# A minibinder against a Cro/CI family transcriptional regulator

The binder covers a surface of helices and loops on a Cro/CI family transcriptional regulator from Enterobacterales. This surface combines small residues and exposed backbone with a leucine, several aromatic rings and a few charged side chains. The structures and effects described here come from a prediction model, not from measurement, and real binding may differ.

Target sequence: MLTTDAVKFFGSKTKLAQAADVSQSAVSTWIKNGFIPAGSAALLASRSFGALNFDEAFYQRVKAERLVKRKTKSKGKLSHDNQSPAR

Starting binder sequence: SEIDRMMATIRELMPLIKDRSPRLYEAMQEFLDYAEKLKAGGASPADREKARKNFSNLVKAALFMLDDDQ

The two are predicted to dock like this:
């Protein structure tokens, strides 16, 4: 679930935060990352009554990319990895 | 009924995902509450379609989280 799609559907960053029952700082992190964590995405898909969908293939790709990145970076280059699809 | 079958599937999944995703567990609780209201008040074709879409999203999310073996 792209954060921009969720903001567009709910109408504003504030309304998205209210719909997801999270802080505005959490939404700011989602905007920076470009997508919503899988757990919150599932909840928002439910609360939109299917207007927003849970894109399983997207979250599988994010998980796979994170796994490959960890294998190629033994140094733990984690400053770029504030993105987590699980939660 | 179709609504009863969806509710039964969600109830079976809830204990499996409770500790994996509290957010998904919450969404499943909300689905059960919505489905009970549809059963009590009669379900229009539009309400049934919304329930089917919501159910599909919940099952996809659950399968993703269960496939993520930790």
């Amino acid at each position: 679930m792209l954060t921009t799609d969720a903001v567009k559907f709910f109408g504003s960053k504030t309304k998205l935060a209210q719909a997801a029952d999270v802080s505005q700082s959490a939404v700011s992190t989602w905007i920076k990352n470009g997508f919503i964590p899988a757990g919150s995405a599932a909840l928002l898909a439910s609360r939109s009554f299917g207007a927003l969908n849970f894109d399983e293939a997207f979250y599988q790709r994010v998980k796979a990319e994170r796994l490959v990145k960890r294998k190629t970076k033994s140094k733990g280059k984690l400053s770029h990895d504030n993105q987590s699809p699980a939660r | 009924s179709e609504i009863d079958r969806m509710m039964a599937t969600i109830r079976e999944l809830m204990p499996l995902i409770k500790d994996r995703s509290p957010r998904l567990y919450e969404a499943m609780q909300e689905f059960l509450d919505y489905a009970e209201k549809l059963k009590a008040g009669g379900a229009s074709p539009a309400d049934r379609e919304k329930a089917r879409k919501n159910f599909s999203n919940l099952v996809k999310a659950a399968l993703f989280m269960l496939d993520d073996d930790q």

The binder has 70 residues and meets the target mainly through its second and third helices. Helix 2 lies against target G39, L43 and R47, while helix 3 runs past target F49, S46 and F54 toward Y59 and K63. Each mutant is made from the running best and compared with it, beginning with the starting design.

## 1. R to K at position 23 and L to R at position 63

Binder R23, in helix 2, hydrogen bonds to the backbone of target A20 and rests on G39. Binder L63, in helix 3, only grazes target E56. With lysine and arginine in their places, the mutant ranks higher and becomes the running best.

K23 keeps both contacts and adds target S40 and L43, while R63 lies against target E56 and forms a salt bridge with it. A positive charge plausibly suits that acidic neighbour better than leucine does, although the two mutations share the credit.

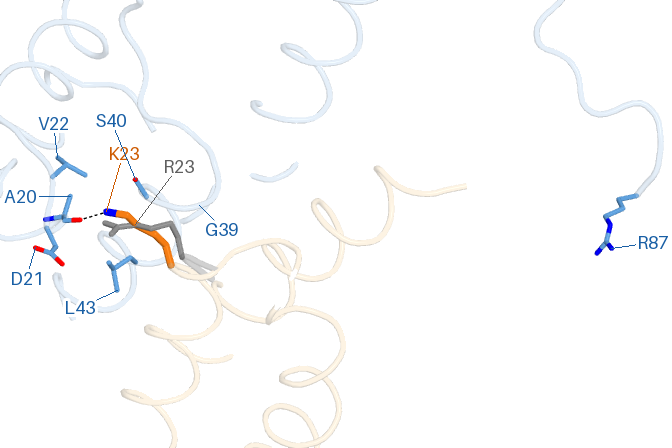
R to K at position 23, with the old side chain in gray, the new one in orange and target residues, including A20, G39, S40 and L43, in blue. Throughout, dashed lines are the polar contacts of just the one model drawn; a bond that most other predictions lack is treated as absent in the text.

## 2. A to M at position 27

Binder A27, in helix 2, sets its methyl group against target L43, and methionine offers a longer nonpolar side chain. Predicted binding is much weaker.

The model cannot place this mutant on the target with confidence. The likely reason is that helix 2 lies too close to the target here to accommodate methionine.

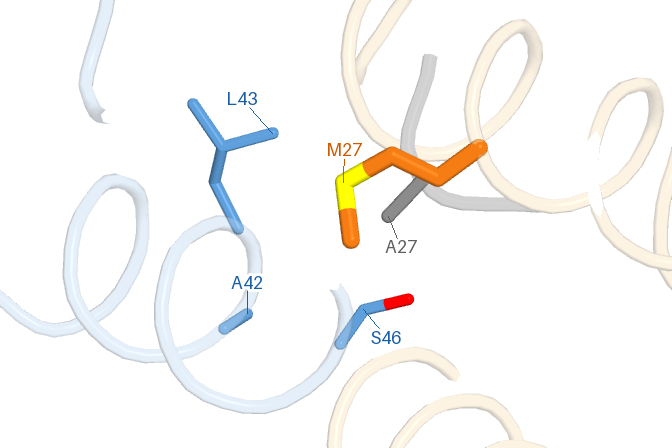
A to M at position 27, beside target A42, L43 and S46.

## 3. A to K at position 27

The same alanine facing target L43 becomes a long, positively charged lysine. By the model, the mutant is far less likely to bind.

The binder adopts a different pose, in which K27 has no lasting contact with the target. Both its length and its charge probably fit poorly in the original arrangement.

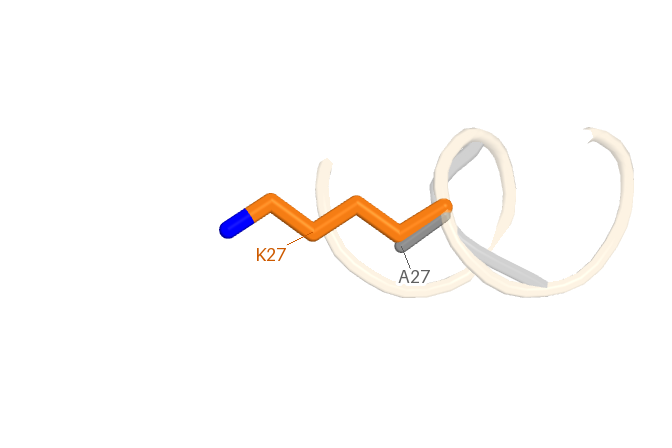
A to K at position 27, with the earlier binder laid onto the mutant's pose and no target residue near enough to draw.

## 4. K to R at position 50

Binder K50, in helix 3, leans on target F49. Arginine preserves the positive charge, and the ranking is essentially unchanged, so K50 stays.

R50 meets the same ring. Either long side chain appears able to provide this contact.

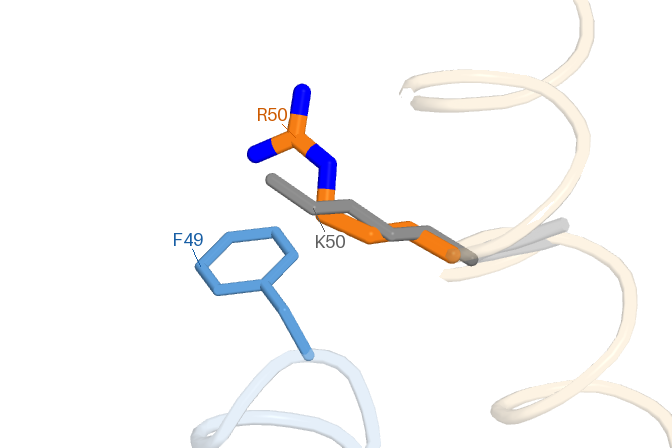
K to R at position 50, next to target F49.

## 5. A to G at position 27 and F to L at position 64

Two binder side chains shrink: A27, which touches target L43, and F64 in helix 3, which nestles among target A38, F54, Y59 and Q60. The mutant ranks far lower.

G27 only brushes target L43 and S46, and L64 retains just Y59 and Q60. Binder N57 also loses target N53, although binder K23 and K60 gain contacts. Reduced packing and glycine's tendency to loosen a helix may both contribute, but their effects cannot be separated.

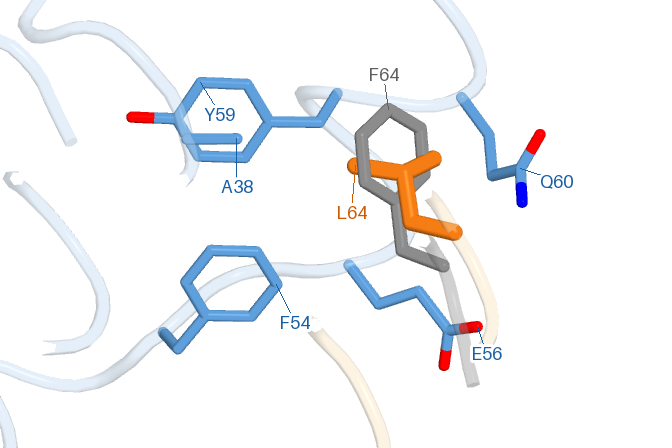
F to L at position 64, among target A38, F54, E56, Y59 and Q60.

## 6. A to Q at position 27

Glutamine, polar but uncharged, replaces the binder's alanine against target L43. The result is much weaker predicted binding.

No reliable placement of the binder emerges. Since nonpolar, charged and neutral polar replacements fare alike, size is the likeliest shared problem.

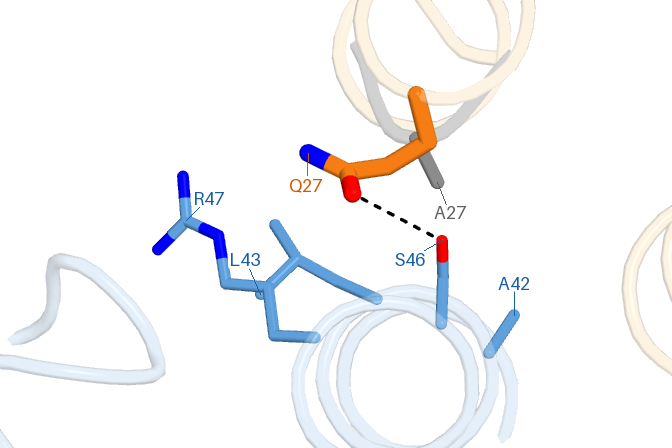
A to Q at position 27, with target A42, L43, S46 and R47.

## 7. E to A at position 30

Binder E30, in helix 2, forms a salt bridge with target R47. Trimming it to alanine makes the design less likely to bind, by the model.

A30 makes no consistent contact with the target. Alanine generally sits well in a helix, so the missing charge pair is the probable cause.

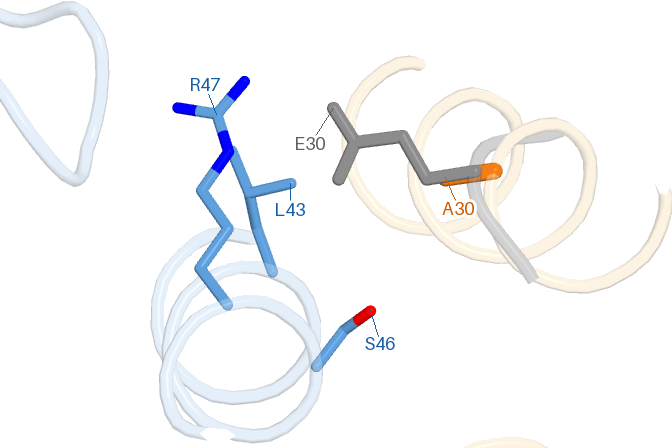
E to A at position 30, near target L43, S46 and R47.

## 8. E to F at position 26 and A to F at position 61

Binder E26, in helix 2, lies on target L43 and pairs with R47, while binder A61, in helix 3, touches target F54. With phenylalanine at both positions, the mutant falls far below the running best.

F26 keeps target L43 but cannot form the salt bridge. F61 reaches target A38, A41, A42 and F54, and binder K60 gains F54, yet binder R63 loses its bridge to target E56. The added contacts may not repay the lost charge pairs, or the ring at 61 may wedge the surfaces apart.

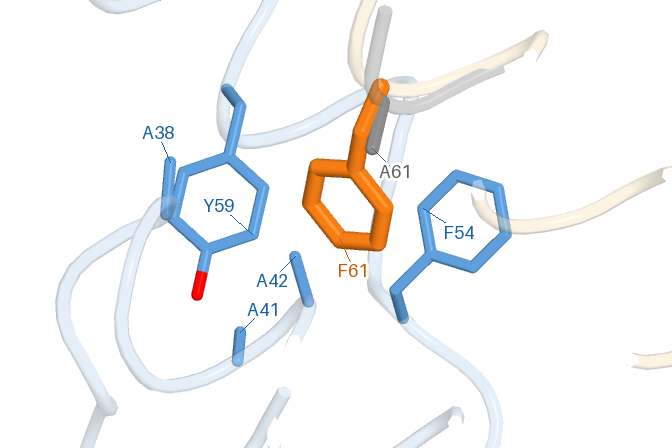
A to F at position 61, among target A38, A41, A42, F54 and Y59.

## 9. K to D at position 60 and F to Y at position 64

In helix 3, binder K60 skims target F54 and E56, and binder F64 contacts target A38, F54, Y59 and Q60. The mutations reverse the charge of the first and add a hydroxyl to the second. Predicted binding stays about level, and neither is carried forward.

Y64 keeps the ring's contacts and adds target K63, whereas D60 sits near the like charge of target E56. A gain and a penalty may cancel, or both changes may matter little.

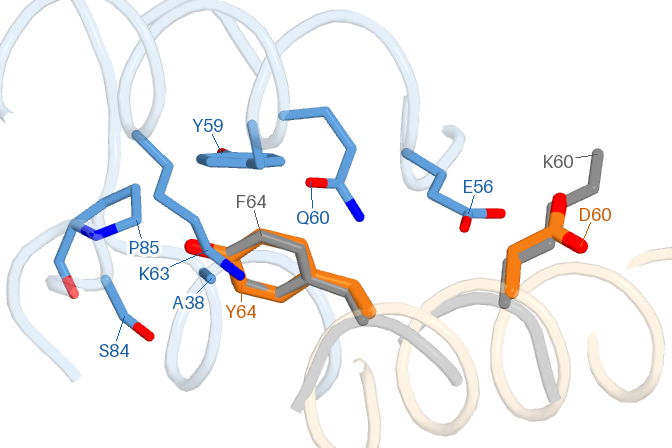
K to D at position 60 and F to Y at position 64, with target residues including A38, E56, Y59, Q60 and K63.

## 10. E to H at position 26 and A to R at position 27

Both of these binder residues touch target L43, and E26 also pairs with target R47. With histidine and arginine substituted, the model rates binding as far less likely.

It finds no dependable pose, so there are no new contacts to interpret. Arginine probably crowds position 27, and together the mutations make the face opposite target R47 more positive.

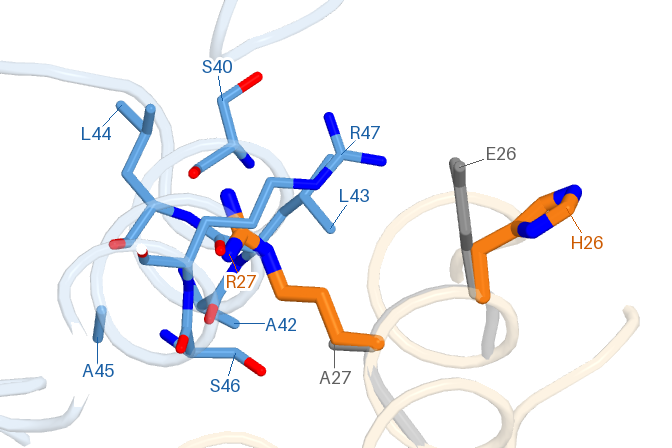
E to H at position 26 and A to R at position 27, laid onto the earlier design's pose near target A42, L43, S46 and R47.

## 11. A to Y at position 61 and F to L at position 64

Binder A61, against target F54, gains an aromatic ring, while binder F64, against target A38, F54, Y59 and Q60, gives one up. This combination ranks much lower.

Y61 spreads over target A38, A41, A42, F54 and Y59. L64 loses target A38 and picks up K63. The contacts alone do not explain the drop. Crowding at 61 and a poorer fit at 64 are both plausible, but neither change is tested alone.

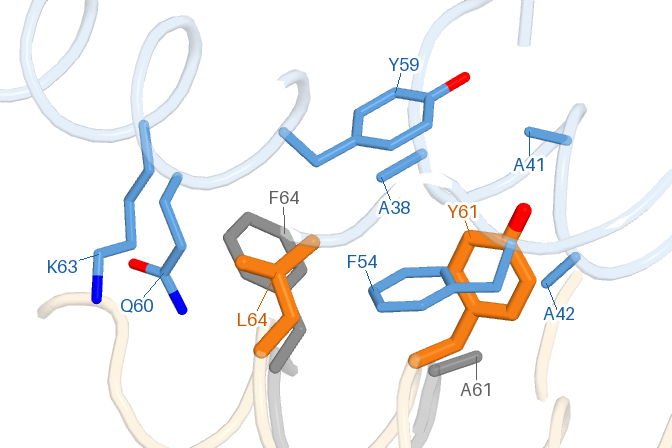
A to Y at position 61 and F to L at position 64, with target residues including A38, A42, F54, Y59 and Q60.

## 12. N to Y at position 54 and N to G at position 57

In helix 3, binder N54 hydrogen bonds to target S46. Binder N57 fits against target A45, N53 and F54, hydrogen bonding to N53 and the F54 backbone. Changing them to tyrosine and glycine weakens predicted binding sharply.

Y54 lies on target S46 and F49, but G57 holds no stable contact. On helix 2, binder K23 loses target A20 and G39, and binder E26 loses L43. Removing the N57 hydrogen bonds may let the binder shift, though the bulky tyrosine could also displace it.

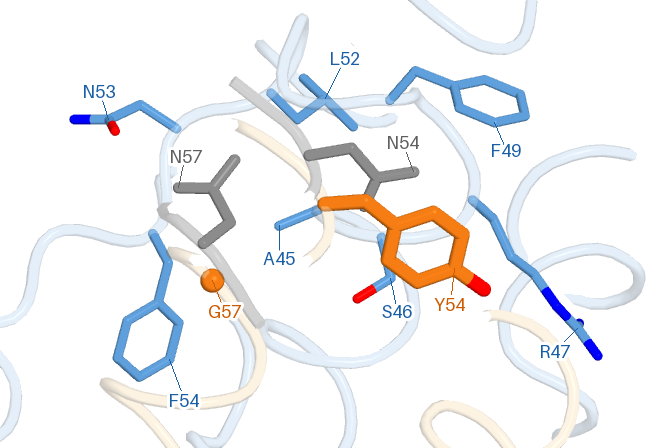
N to Y at position 54 and N to G at position 57, with target residues including A45, S46, F49, N53 and F54.

## 13. K to L at position 23

Binder K23 hydrogen bonds to the backbone of target A20 and touches G39, S40 and L43. A leucine here ranks about the same, and the running best keeps its lysine.

L23 contacts only target G39. Binder K53 also stops packing against target G50, and binder N57 loses its hydrogen bond to target N53. These contacts appear dispensable, which hints that R63 matters more than K23 in mutant 1, without proving it.

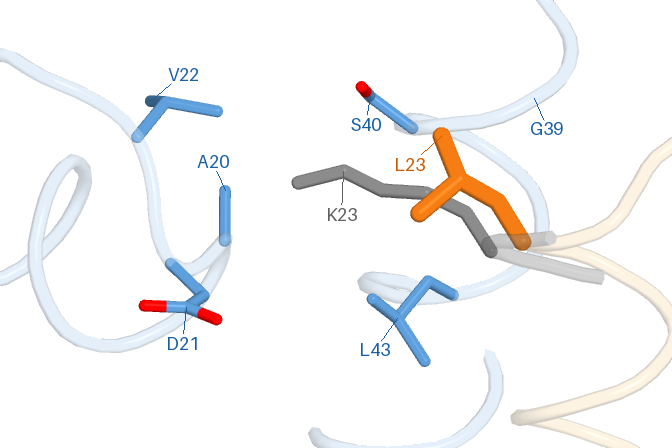
K to L at position 23, near target A20, D21, V22, G39, S40 and L43.

## 14. E to K at position 30

Lysine reverses the charge of binder E30, a salt bridge partner of target R47. The mutant is much less likely to bind, by the model.

K30 touches target L43 but brings a positive charge close to R47, and binder E26 loses its own bridge to that arginine. Repulsion and the loss of both bridges would explain why this costs more than alanine does.

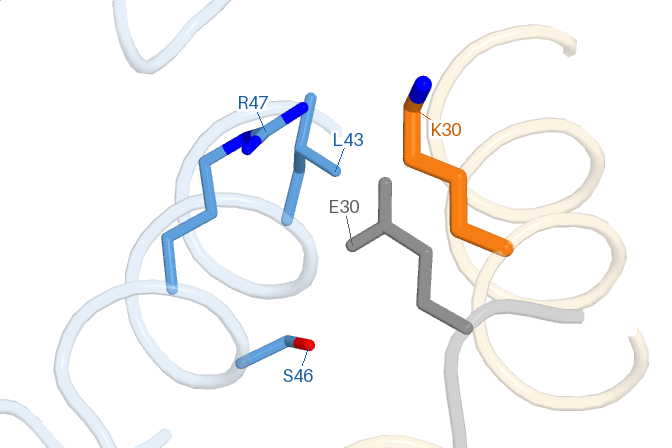
E to K at position 30, beside target L43, S46 and R47.

## 15. N to V at position 54

Binder N54 rests against target S46 and hydrogen bonds to it. Valine is similar in size but nonpolar. Predicted binding is stronger, and this mutant becomes the running best.

V54 gives up the hydrogen bond, stays against target S46 and also reaches F49. Covering that ring with a compact hydrophobic group seems worth more than the polar bond. Tyrosine reaches the same residues in mutant 12, but it is larger and comes with the loss of binder N57.

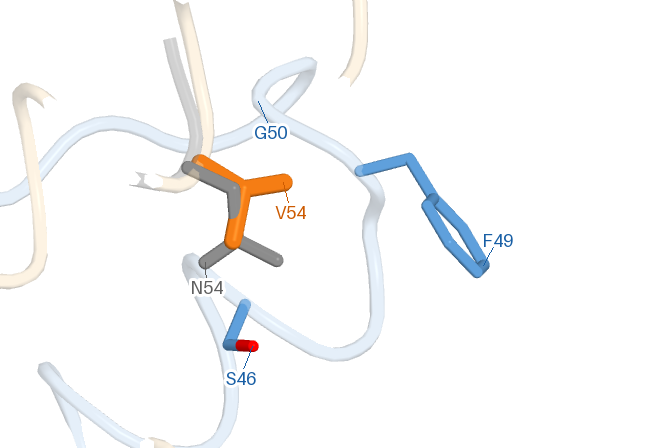
N to V at position 54, with target S46, F49 and G50.

## 16. A to N at position 27

In the design now carrying V54, asparagine replaces the alanine that meets target L43. The mutant ranks far lower.

N27 keeps target L43 and hydrogen bonds to S46 and the A42 backbone. However, binder E26 loses its bridge to target R47, and binder K23 trades its bond to target A20 for one to S40. Even this modest enlargement probably nudges helix 2 out of position.

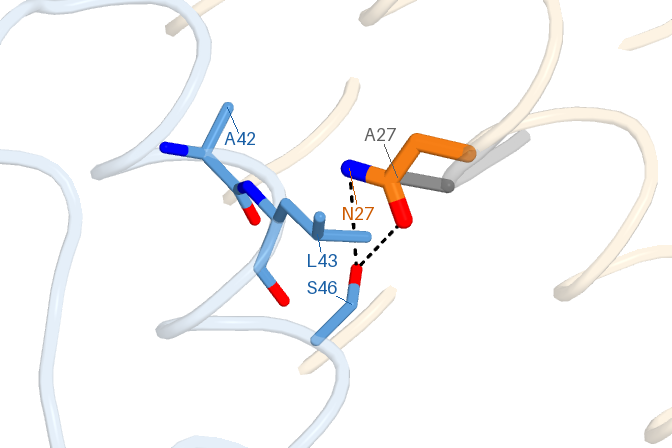
A to N at position 27, beside target A42, L43 and S46.

## The final design

The best design is mutant 15, which carries R to K at position 23, N to V at position 54 and L to R at position 63. It ranks far higher than the start, and the model is confident in its interface. That interface also includes binder Y34 against target F49, binder M65 against target A38, and a hydrogen bond from binder D67 to target Q60.

Final binder sequence: SEIDRMMATIRELMPLIKDRSPKLYEAMQEFLDYAEKLKAGGASPADREKARKVFSNLVKAARFMLDDDQ

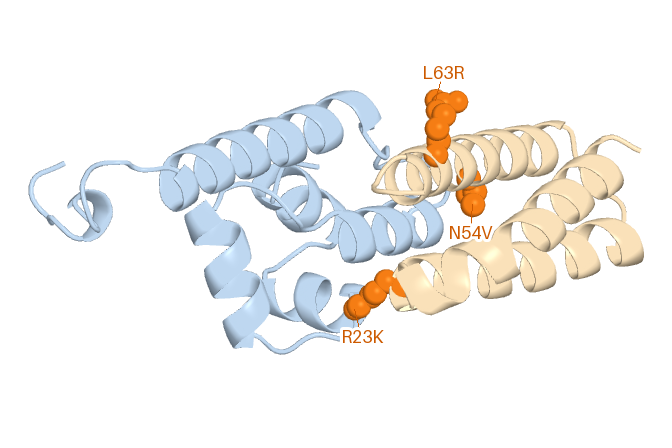
The whole final complex, with the target in pale blue, the binder in pale orange and side chains that differ from the start as orange spheres.

## What this target wants from a binder

On binder helix 2, the predictions favor alanine at 27, close against target L43, flanked by glutamates at 26 and 30 that pair with target R47. The evidence for the charge is direct at 30, whereas 26 changes only alongside other mutations. Position 23 accepts either lysine or leucine.

On helix 3, they favor a compact hydrophobic residue at 54, facing target S46 and F49. With less certainty, because these positions change only in pairs, they also favor asparagine at 57 to bond with the target F54 backbone, alanine at 61, arginine at 63 opposite target E56, and phenylalanine or tyrosine at 64 among target A38, F54, Y59 and Q60.

The predictions argue against enlarging position 27, removing or reversing the charge facing target R47, and probably against glycine in the contact helices or large rings at 61. Extra contacts alone are a poor guide, since several mutants gain them and still rank far lower.